The surface this binder covers is mostly helical, rich in positive charge, and broken by a small glycine-containing turn. Arginines supply the charge, while small residues between them leave room for side chains to settle. The target is a helix-turn-helix domain-containing protein from Sphingomonas, and the binder is a nanobody. What does such a surface ask of it?

Everything said here about structure and binding is computed, not measured; whether any of these designs really binds is unknown.

Target sequence: MDSNLTMLAALELAVRRIGGQSATARCRGVSQPTVHNWLRKAKKCPPEHVLGMEAASEVSRHDLRPDLYPREDATPTPAAPPLIEQARS
Starting nanobody: DVQLVESGGGLVQPGGSLRLSCAASGDLSNVLAMGWYRQAPGKQRELVATINDEGETFYADSVKGRFTISRDNAKNTVYLQMNSLRPEDTAVYYCNALKLIGPGLTRNYWGQGTLVTVSS

The predicted pose of the binder on its target:
Amino acid sequence: MDSNLTMLAALELAVRRIGGQSATARCRGVSQPTVHNWLRKAKKCPPEHVLGMEAASEVSRHDLRPDLYPREDATPTPAAPPLIEQARS
Amino acid sequence: DVQLVESGGGLVQPGGSLRLSCAASGDLSNVLAMGWYRQAPGKQRELVATINDEGETFYADSVKGRFTISRDNAKNTVYLQMNSLRPEDTAVYYCNALKLIGPGLTRNYWGQGTLVTVSS
């Protein structure tokens, strides 16, 4: 599978979880056309927004940018699974 | 500072319908989106549906056409209408709110969950 297509799918899911391009733009402090360009031109999450997008969407940094945040577990060792339920309310 | 309380879960036969409710309270300023997630036994929590502060909705492919998310702003309540339920829809359903709490800074709030069981 093309890694750009995988990164785009992760970004699309993150944007969907946040509530769309306009909500994502407000979330990240950028313009909505900037988010549009992430999806249509770059087809991946910008490096400076990866951690913030992960925090907002719960889409892993390892899915958004595996080239920047490779997974460390090559075998099925559940040493530190992601905490999907991180509510503090 | 946001509290979410889900209700409406229960036992239902395949093909049946349920309507989940999520009542939101507390400081609801700058809530960007609310949504429903579900977690089946032994699986990761997955998105079901979201609705943003402009009323735009998004759905997981597995529920599209069967589930409808909606919001009643006067009651600060988000609903999930679930039709044509299948055994694979069995899960704990969680309400979520995403709030902007500062420049570039967000927080997710989660309810306690409500169990939906689809079984003969």
């Amino acid at each position: 599978m093309d890694s750009n297509l995988t990164m785009l799918a992760a970004l699309e899911l993150a944007v969907r979880r946040i509530g769309g391009q306009s909500a994502t733009a407000r979330c990240r402090g950028v313009s909505q056309p900037t988010v549009h360009n992430w999806l249509r031109k770059a087809k991946k999450c910008p490096p400076e927004h990866v951690l913030g997008m992960e925090a907002a969407s719960e889409v892993s940094r390892h899915d958004l940018r595996p080239d920047l945040y490779p997974r460390e577990d090559a075998t099925p060792t559940p040493a530190a699974p992601p905490l999907i339920e991180q509510a503090r309310s | 500072d946001v509290q979410l309380v889900e209700s409406g879960g229960g036992l239902v036969q395949p093909g049946g319908s349920l309507r989940l409710s999520c009542a939101a309270s507390g400081d609801l300023s700058n809530v960007l989106a609310m949504g429903w997630y579900r977690q089946a036994p032994g699986k990761q929590r997955e998105l079901v549906a979201t609705i943003n502060d402009e009323g735009e909705t998004f759905y997981a492919d597995s529920v599209k056409g069967r589930f409808t998310i909606s919001r009643d702003n006067a009651k600060n309540t988000v609903y999930l209408q679930m039709n044509s339920l299948r055994p694979e829809d069995t899960a704990v359903y969680y309400c979520n709110a995403l709030k902007l709490i500062g420049p570039g800074l967000t927080r997710n709030y989660w309810g306690q969950g409500t169990l939906v069981t689809v079984s003969s």

Numbering runs sequentially along each chain. On the target, R16, R17, I18, S22, A23, R26, C27, R28, A55 and A56 lie in helices, and G19 and E58 in loops. In the starting model, binder residues D53 and E54 (CDR2) form salt bridges with target R26, and framework R45 forms one with target E58. Binder L98 (CDR3) rests against target I18 and A56. The starting design is the first reference; a mutant replaces it only when predicted to be better.

What happens with A to M at position 33 (CDR1), D to E at position 53 (CDR2) and G to W at position 104 (CDR3)? Prediction: this mutant is expected to be a much weaker binder, so the reference stays. In the reference, A33 lightly touches target I18 and G19, D53 pairs with R26, and G104 uses its backbone to hydrogen-bond R28. The mutant's model is too uncertain to show new contacts. Bulk at 33 and 104 may be hard to fit, but the three changes are not separated.

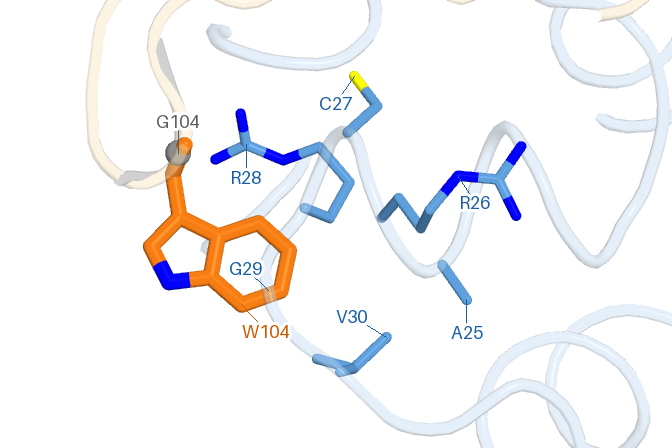
The G to W change at position 104, with the old side chain gray, the new one orange and target residues such as R26, C27 and R28 blue. These views use one predicted model apiece and draw its polar contacts as dashes; only those that persist from model to model count as bonds in the text.

Next, N to T at position 52 (CDR2) with T to G at position 106 (CDR3): can the surface accept both? Prediction: the mutant is a much poorer predicted binder, and the reference is unchanged. N52's side chain hydrogen-bonds the backbone of target G19, while T106 sits against C27. Glycine has no side chain to fill that second place, a likely but unproven part of the loss. The new interface is not modelled reliably.

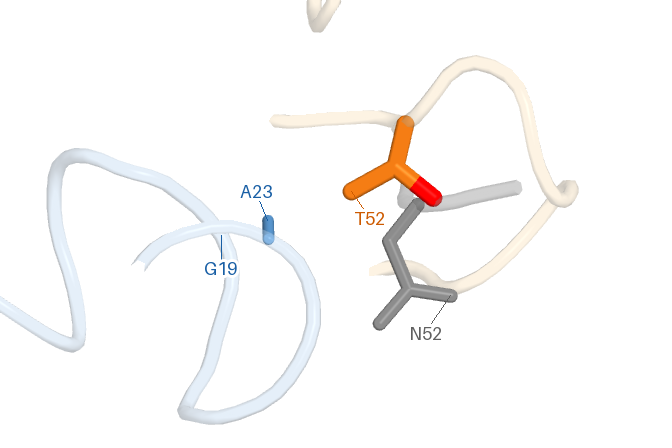
The N to T change at position 52, near target G19 and A23.

What if three CDR2 residues change together: T to A at position 50, N to L at position 52 and D to W at position 53? Prediction: much weaker binding is expected, and the reference holds. T50 and N52 hydrogen-bond the backbones of target R16 and G19, and D53 carries the charge that pairs with R26. All three replacements are nonpolar or largely so, and probably cannot replace that polar network. No dependable pose shows what they do instead.

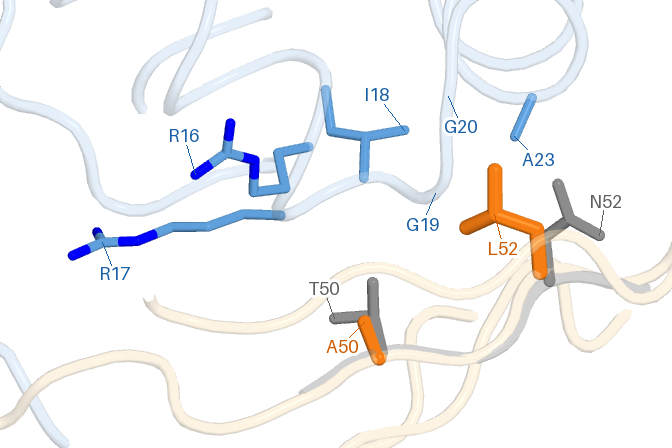
The T to A change at position 50 and N to L at position 52, near target R16, R17 and G19.

Now the edge of the interface: Y to M at position 59 (CDR2), L to M at position 100 and L to I at position 105 (both CDR3). Do such changes matter? Prediction: this mutant is expected to be a stronger binder, and all three changes enter the reference. Y59 only grazes target R16, and M59 has no steady contact. M100 keeps L100's light touch on R26 and C27, while I105 loses L105's slight contact with C27. The binder's pose shifts, but these contacts do not explain the gain.

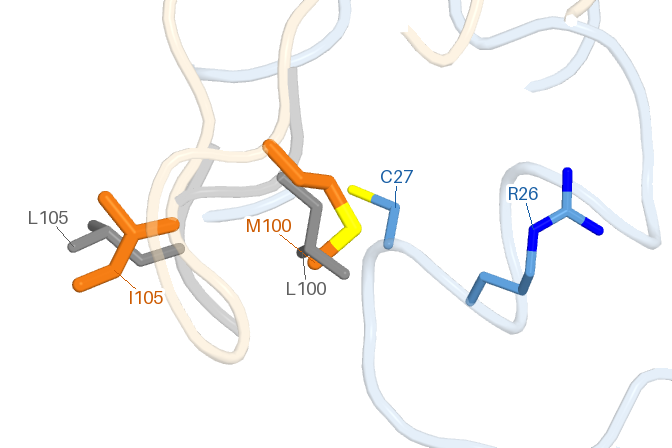
The L to M change at position 100 and L to I at position 105, near target R26 and C27.

From this new reference, how do N to L at position 52 and F to R at position 58, both in CDR2, fare? Prediction: the mutant is a much poorer predicted binder, and neither change is kept. N52 hydrogen-bonds the backbone of target G19, and F58 lies against R16. An arginine at 58 brings positive charge towards a positive residue, so repulsion is a plausible contributor. The model does not settle on a trustworthy arrangement.

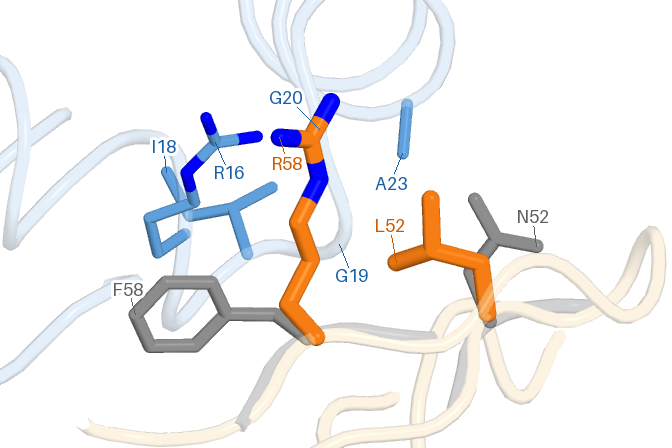
The N to L change at position 52 and F to R at position 58, near target R16, G19 and A23.

Can smaller trims be tolerated: L to V at position 32 (CDR1), with T to S at position 50 and E to D at position 56 (both CDR2)? Prediction: a much weaker binder is expected, leaving the reference in place. L32 meets target C27, T50 hydrogen-bonds the backbone of R16 and touches R17, and E56 brushes G19. Each replacement is smaller, so lost reach is one possible reason, though the new contacts cannot be read with confidence.

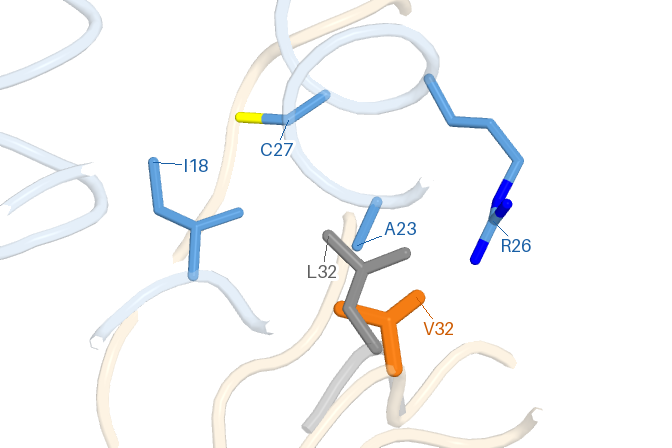
The L to V change at position 32, near target A23, R26 and C27.

What follows from D to Y at position 53, F to W at position 58 (both CDR2) and T to L at position 106 (CDR3)? Prediction: the mutant is expected to bind much more weakly, and the reference remains. D53 holds a salt bridge with target R26, F58 covers part of R16, and T106 rests against A56. Tyrosine cannot supply aspartate's negative charge, which may hurt here. With no reliable pose, the shares of the three changes stay unknown.

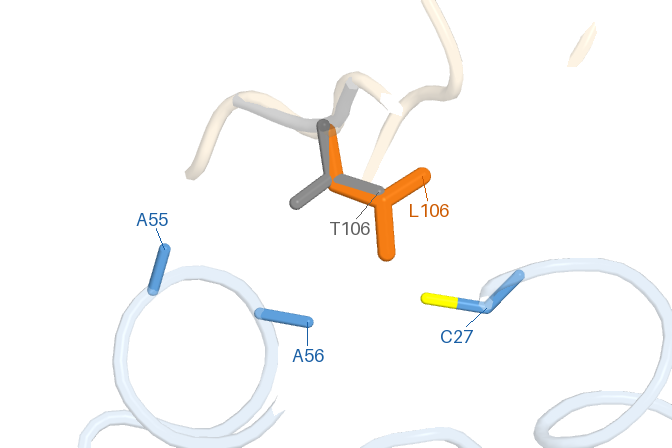
The T to L change at position 106, near target C27, A55 and A56.

Consider E to W at position 54 together with F to T at position 58, both in CDR2. One gives up a charge, the other an aromatic ring. Prediction: this mutant is a better predicted binder, and both changes join the reference. E54's salt bridge with target R26 gives way to W54's contact with S22 and R26. T58 still touches R16, adds G19, and its side chain hydrogen-bonds R16's backbone. Elsewhere, N52 gains contact with A23 and E56 a hydrogen bond to S22. The broader contact probably helps, but the pair is not separated.

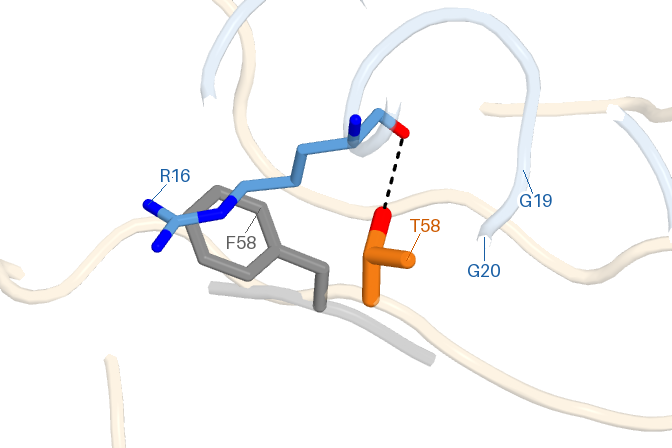
The F to T change at position 58, near target R16, G19 and G20.

Would purely aliphatic side chains serve at the same two places, with W to L at position 54 and T to I at position 58? Prediction: the mutant is expected to be a much weaker binder, and the reference keeps W54 and T58. L54 only skims target S22 and R26. I58 remains against R16 and G19 but loses the hydrogen bond to R16's backbone, as expected of a side chain with no polar group. Both losses fit the result; neither is isolated.

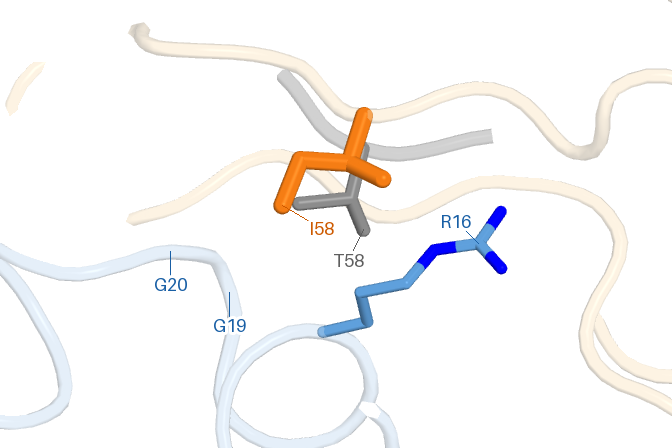
The T to I change at position 58, near target R16, G19 and G20.

What now of L to V at position 32 (CDR1), T to N at position 50 and T to F at position 58 (both CDR2)? Prediction: this mutant is a better predicted binder, and its three changes are carried forward. V32 touches target R26 as well as C27. N50's side chain hydrogen-bonds the backbones of R16 and R17, where T50 only touches R17. F58 gives up T58's hydrogen bond but still covers R16. N30 gains a hydrogen bond to R26, M100 meets R26 and T106 meets C27, while N52's contact with A23 and E56's bond to S22 disappear. Asparagine's polar side chain suits exposed backbone, a likely part of the gain.

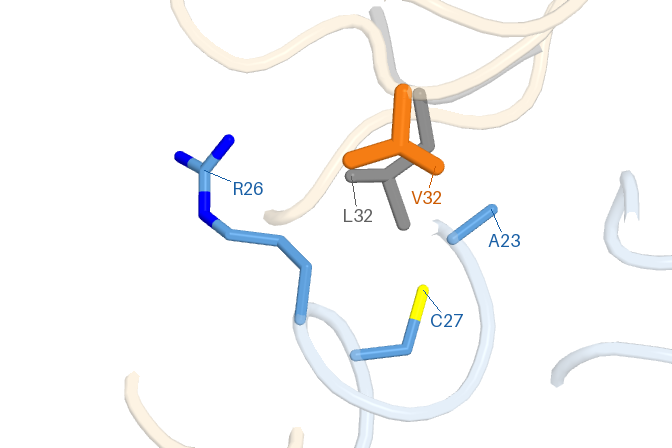
The L to V change at position 32, near target A23, R26 and C27.

With F58 back in the reference, what do F to W at position 58 (CDR2) and L to M at position 98 (CDR3) do? Prediction: much weaker binding is expected, and the reference stands. F58 lies against target R16, while L98 fills space beside I18 and A56. Tryptophan's extra size may be hard to accommodate, but the mutant's pose is too uncertain to confirm it.

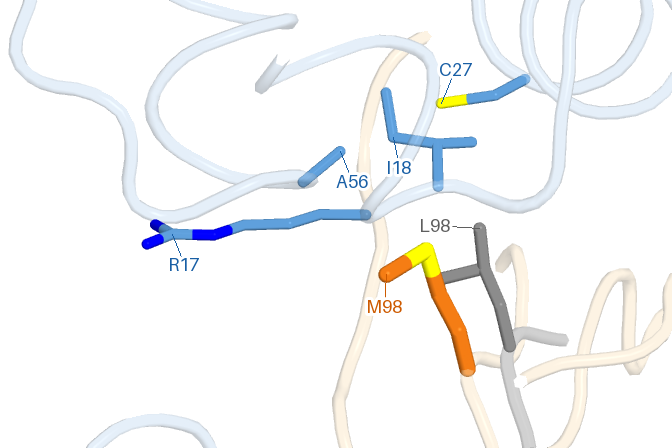
The L to M change at position 98, near target I18, C27 and A56.

Does L to M at position 98 fare differently beside V to L at position 32 (CDR1) and W to F at position 54 (CDR2)? Prediction: the mutant is a much poorer predicted binder, and none of the changes is kept. Here the contacts are visible. L32 still meets target R26 and C27, and M98 still meets I18 and A56. F54, however, keeps only S22, where W54 also reaches A23 and R26. E56 gains a hydrogen bond to S22. Phenylalanine's smaller ring system may explain the lost coverage, though not necessarily the whole drop.

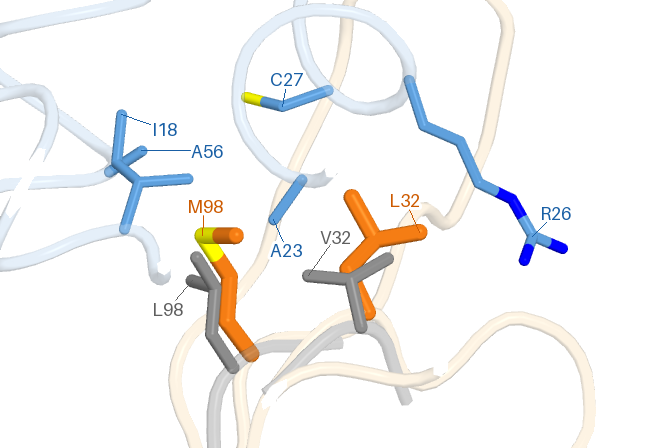
The V to L change at position 32 and L to M at position 98, near target R26, C27 and A56.

What if L to M at position 98 comes instead with E to D at position 56 (CDR2)? Prediction: this mutant is expected to be a much weaker binder, so the reference is retained. E56 lightly touches target G19 and S22, and L98 sits against I18 and A56. Aspartate keeps the charge on a shorter side chain, so reduced reach is possible. The uncertain pose cannot say which change matters more.

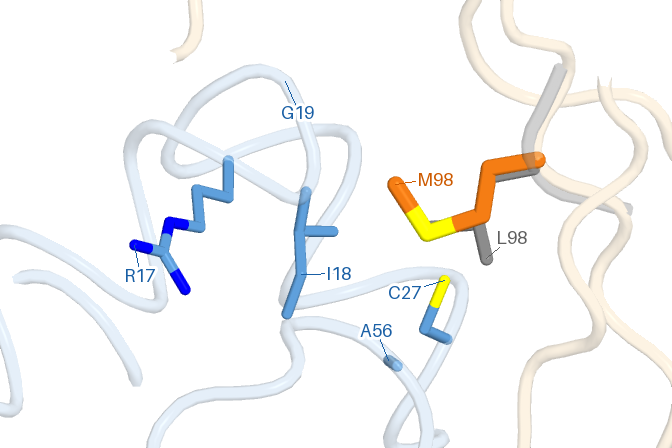
The L to M change at position 98, near target I18, G19 and A56.

And with A to S at position 33 (CDR1) alongside L to M at position 98? Prediction: the mutant is a much poorer predicted binder, and the reference does not move. A33 makes slight contact with target I18 and G19, close to where L98 meets I18. Serine adds polarity beside a nonpolar isoleucine, a possible cost, but no clear pose supports a firmer account.

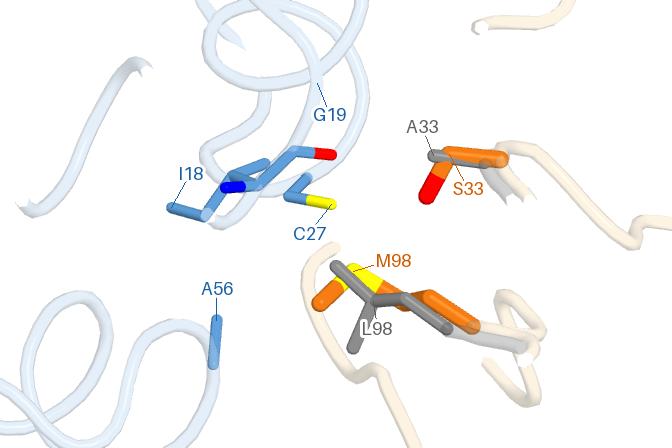
The L to M change at position 98 and A to S at position 33, near target I18, G19 and A56.

How does the surface respond to N to Y at position 50, W to L at position 54 (both CDR2) and N to L at position 108 (CDR3)? Prediction: much weaker binding is expected, and all three changes are dropped. N50 hydrogen-bonds the backbones of target R16 and R17, W54 covers S22, A23 and R26, and N108 hydrogen-bonds the backbone of A56. Leucine at 108 cannot make a side-chain hydrogen bond, a probable loss. The model offers no firm replacement contacts.

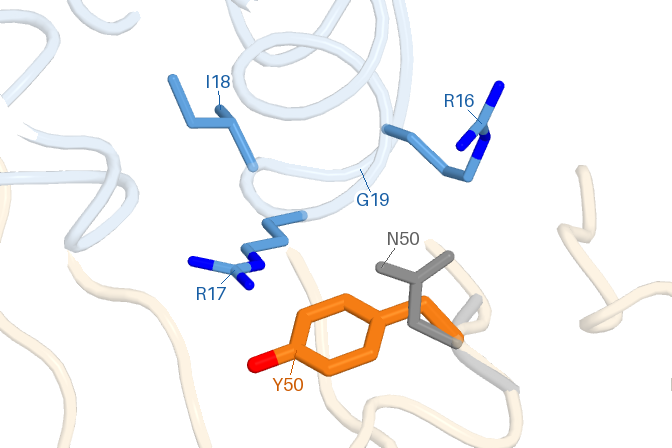
The N to Y change at position 50, near target R16, R17 and G19.

Is a longer amide acceptable: N to Q at position 50 (CDR2), with L to N at position 98 (CDR3)? Prediction: the mutant is expected to be a much weaker binder, and the reference survives. N50 bonds to the backbones of target R16 and R17, and L98 meets I18 and A56. Putting a polar asparagine in that nonpolar spot is a plausible problem. Glutamine's own effect is hidden by the pairing and the unreliable pose.

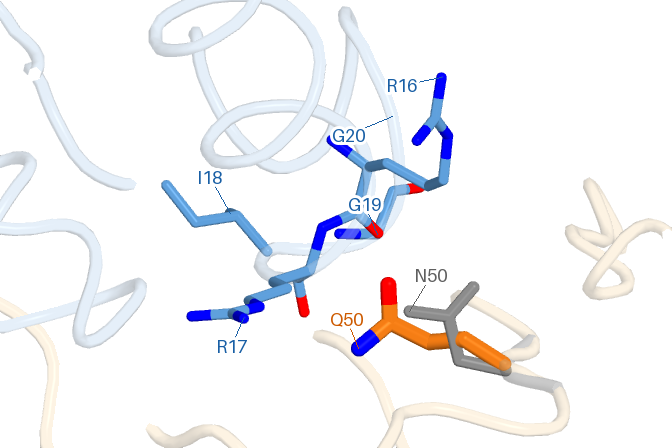
The N to Q change at position 50, near target R16, R17 and G19.

What about N to T at position 52, E to G at position 56 (both CDR2) and T to I at position 106 (CDR3)? Prediction: a much poorer predicted binder results, with no change to the reference. N52 hydrogen-bonds the backbone of target G19, E56 grazes G19 and S22, and T106 touches C27 and A56. Glycine removes E56's side chain altogether, which may contribute. The new contacts remain unresolved.

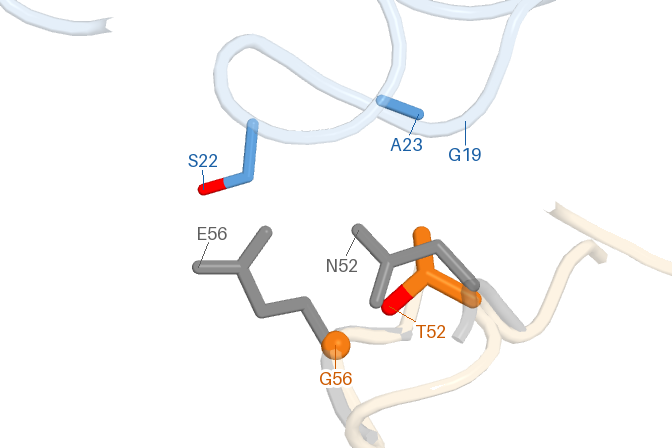
The N to T change at position 52 and E to G at position 56, near target G19, S22 and A23.

Can larger rings help through V to Y at position 32 (CDR1) and N to W at position 52, with E to S at position 56 (both CDR2)? Prediction: the mutant is expected to bind much more weakly, and the reference is kept. V32 touches target R26 and C27, N52 hydrogen-bonds G19's backbone, and E56 lightly meets G19 and S22. The added bulk at 32 and 52 may not fit, though no confident placement shows a clash.

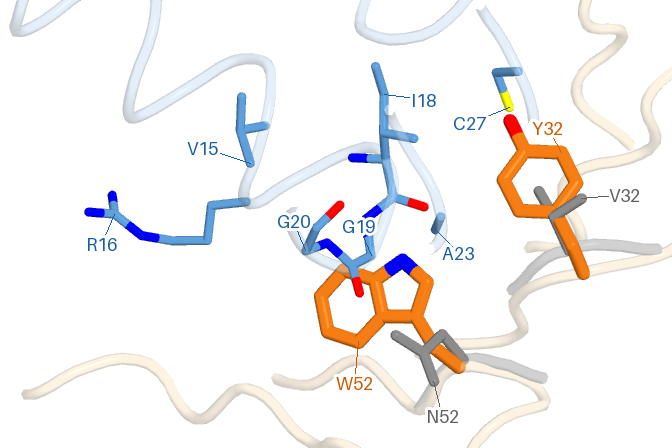
The V to Y change at position 32 and N to W at position 52, near target I18, G19 and C27.

Finally, F to Y at position 58 (CDR2), L to I at position 98 and N to S at position 108 (both CDR3): are these close relatives interchangeable? Prediction: this mutant is a much poorer predicted binder, and the reference stays. Y58 still covers target R16, and I98 still meets I18 and A56. S108 loses N108's hydrogen bond to A56's backbone and only skims A55 and E58. The pose shifts: W110 gains contact and a hydrogen bond with E58, but N30 loses its bond to R26. Serine's shorter side chain may explain the loss at 108.

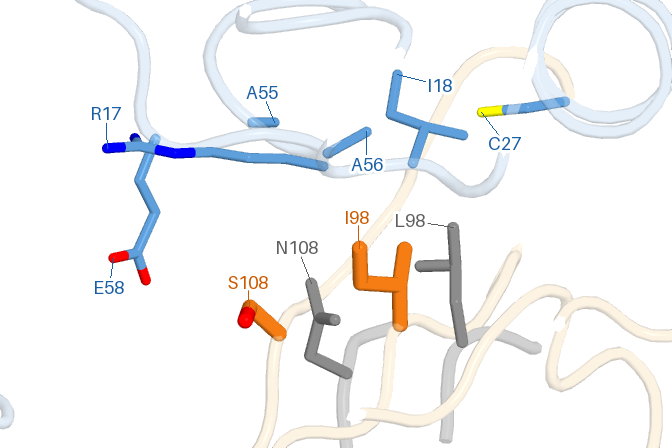
The L to I change at position 98 and N to S at position 108, near target I18, A56 and E58.

The best design is therefore the mutant that brings V32, N50 and F58 together, on top of W54, M59, M100 and I105. It is a much better predicted binder than the starting design, and its modelled interface is confident.

Final nanobody: DVQLVESGGGLVQPGGSLRLSCAASGDLSNVVAMGWYRQAPGKQRELVANINDWGETFMADSVKGRFTISRDNAKNTVYLQMNSLRPEDTAVYYCNALKMIGPGITRNYWGQGTLVTVSS

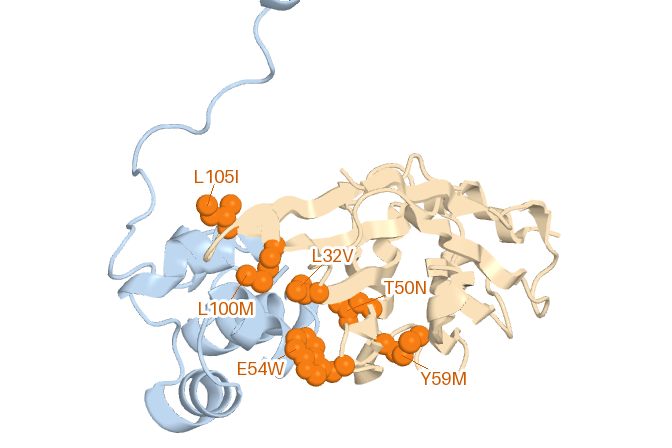
The whole final complex, with the target pale blue, the binder pale orange and the side chains that differ from the start shown as orange spheres.

So what does this target want from a binder? The predictions favor polar side chains that reach exposed backbone: N50 for R16 and R17, N52 for G19, and N108 for A56. No replacement tried at 52 or 108 is predicted to help, and at 50 only T to N appears in an improved mutant.

They also favor broad contact around the arginines. W54 covers S22, A23 and R26, and both leucine and phenylalanine there appear only in weaker mutants. At 58, phenylalanine against R16 works in the best design and threonine in an earlier one; arginine, isoleucine, tryptophan and tyrosine all accompany losses. V32 suits R26 and C27 in the final setting, yet the same L to V change also sits in a failed mutant, so context matters.

In CDR3, L98 is best left alone: methionine, asparagine and isoleucine all come with large predicted losses, even when contacts persist. Keeping G104 and T106 is also favored, as is A33 in CDR1. R45's salt bridge with E58 is present at the start and the end, though never tested by a change.

What to avoid, then, is added bulk at 33, 52 or 104, positive charge at 58, and the loss of side chains that bond to backbone. Most changes are tested in company, so these are preferences of the predictions, not separate verdicts on each residue.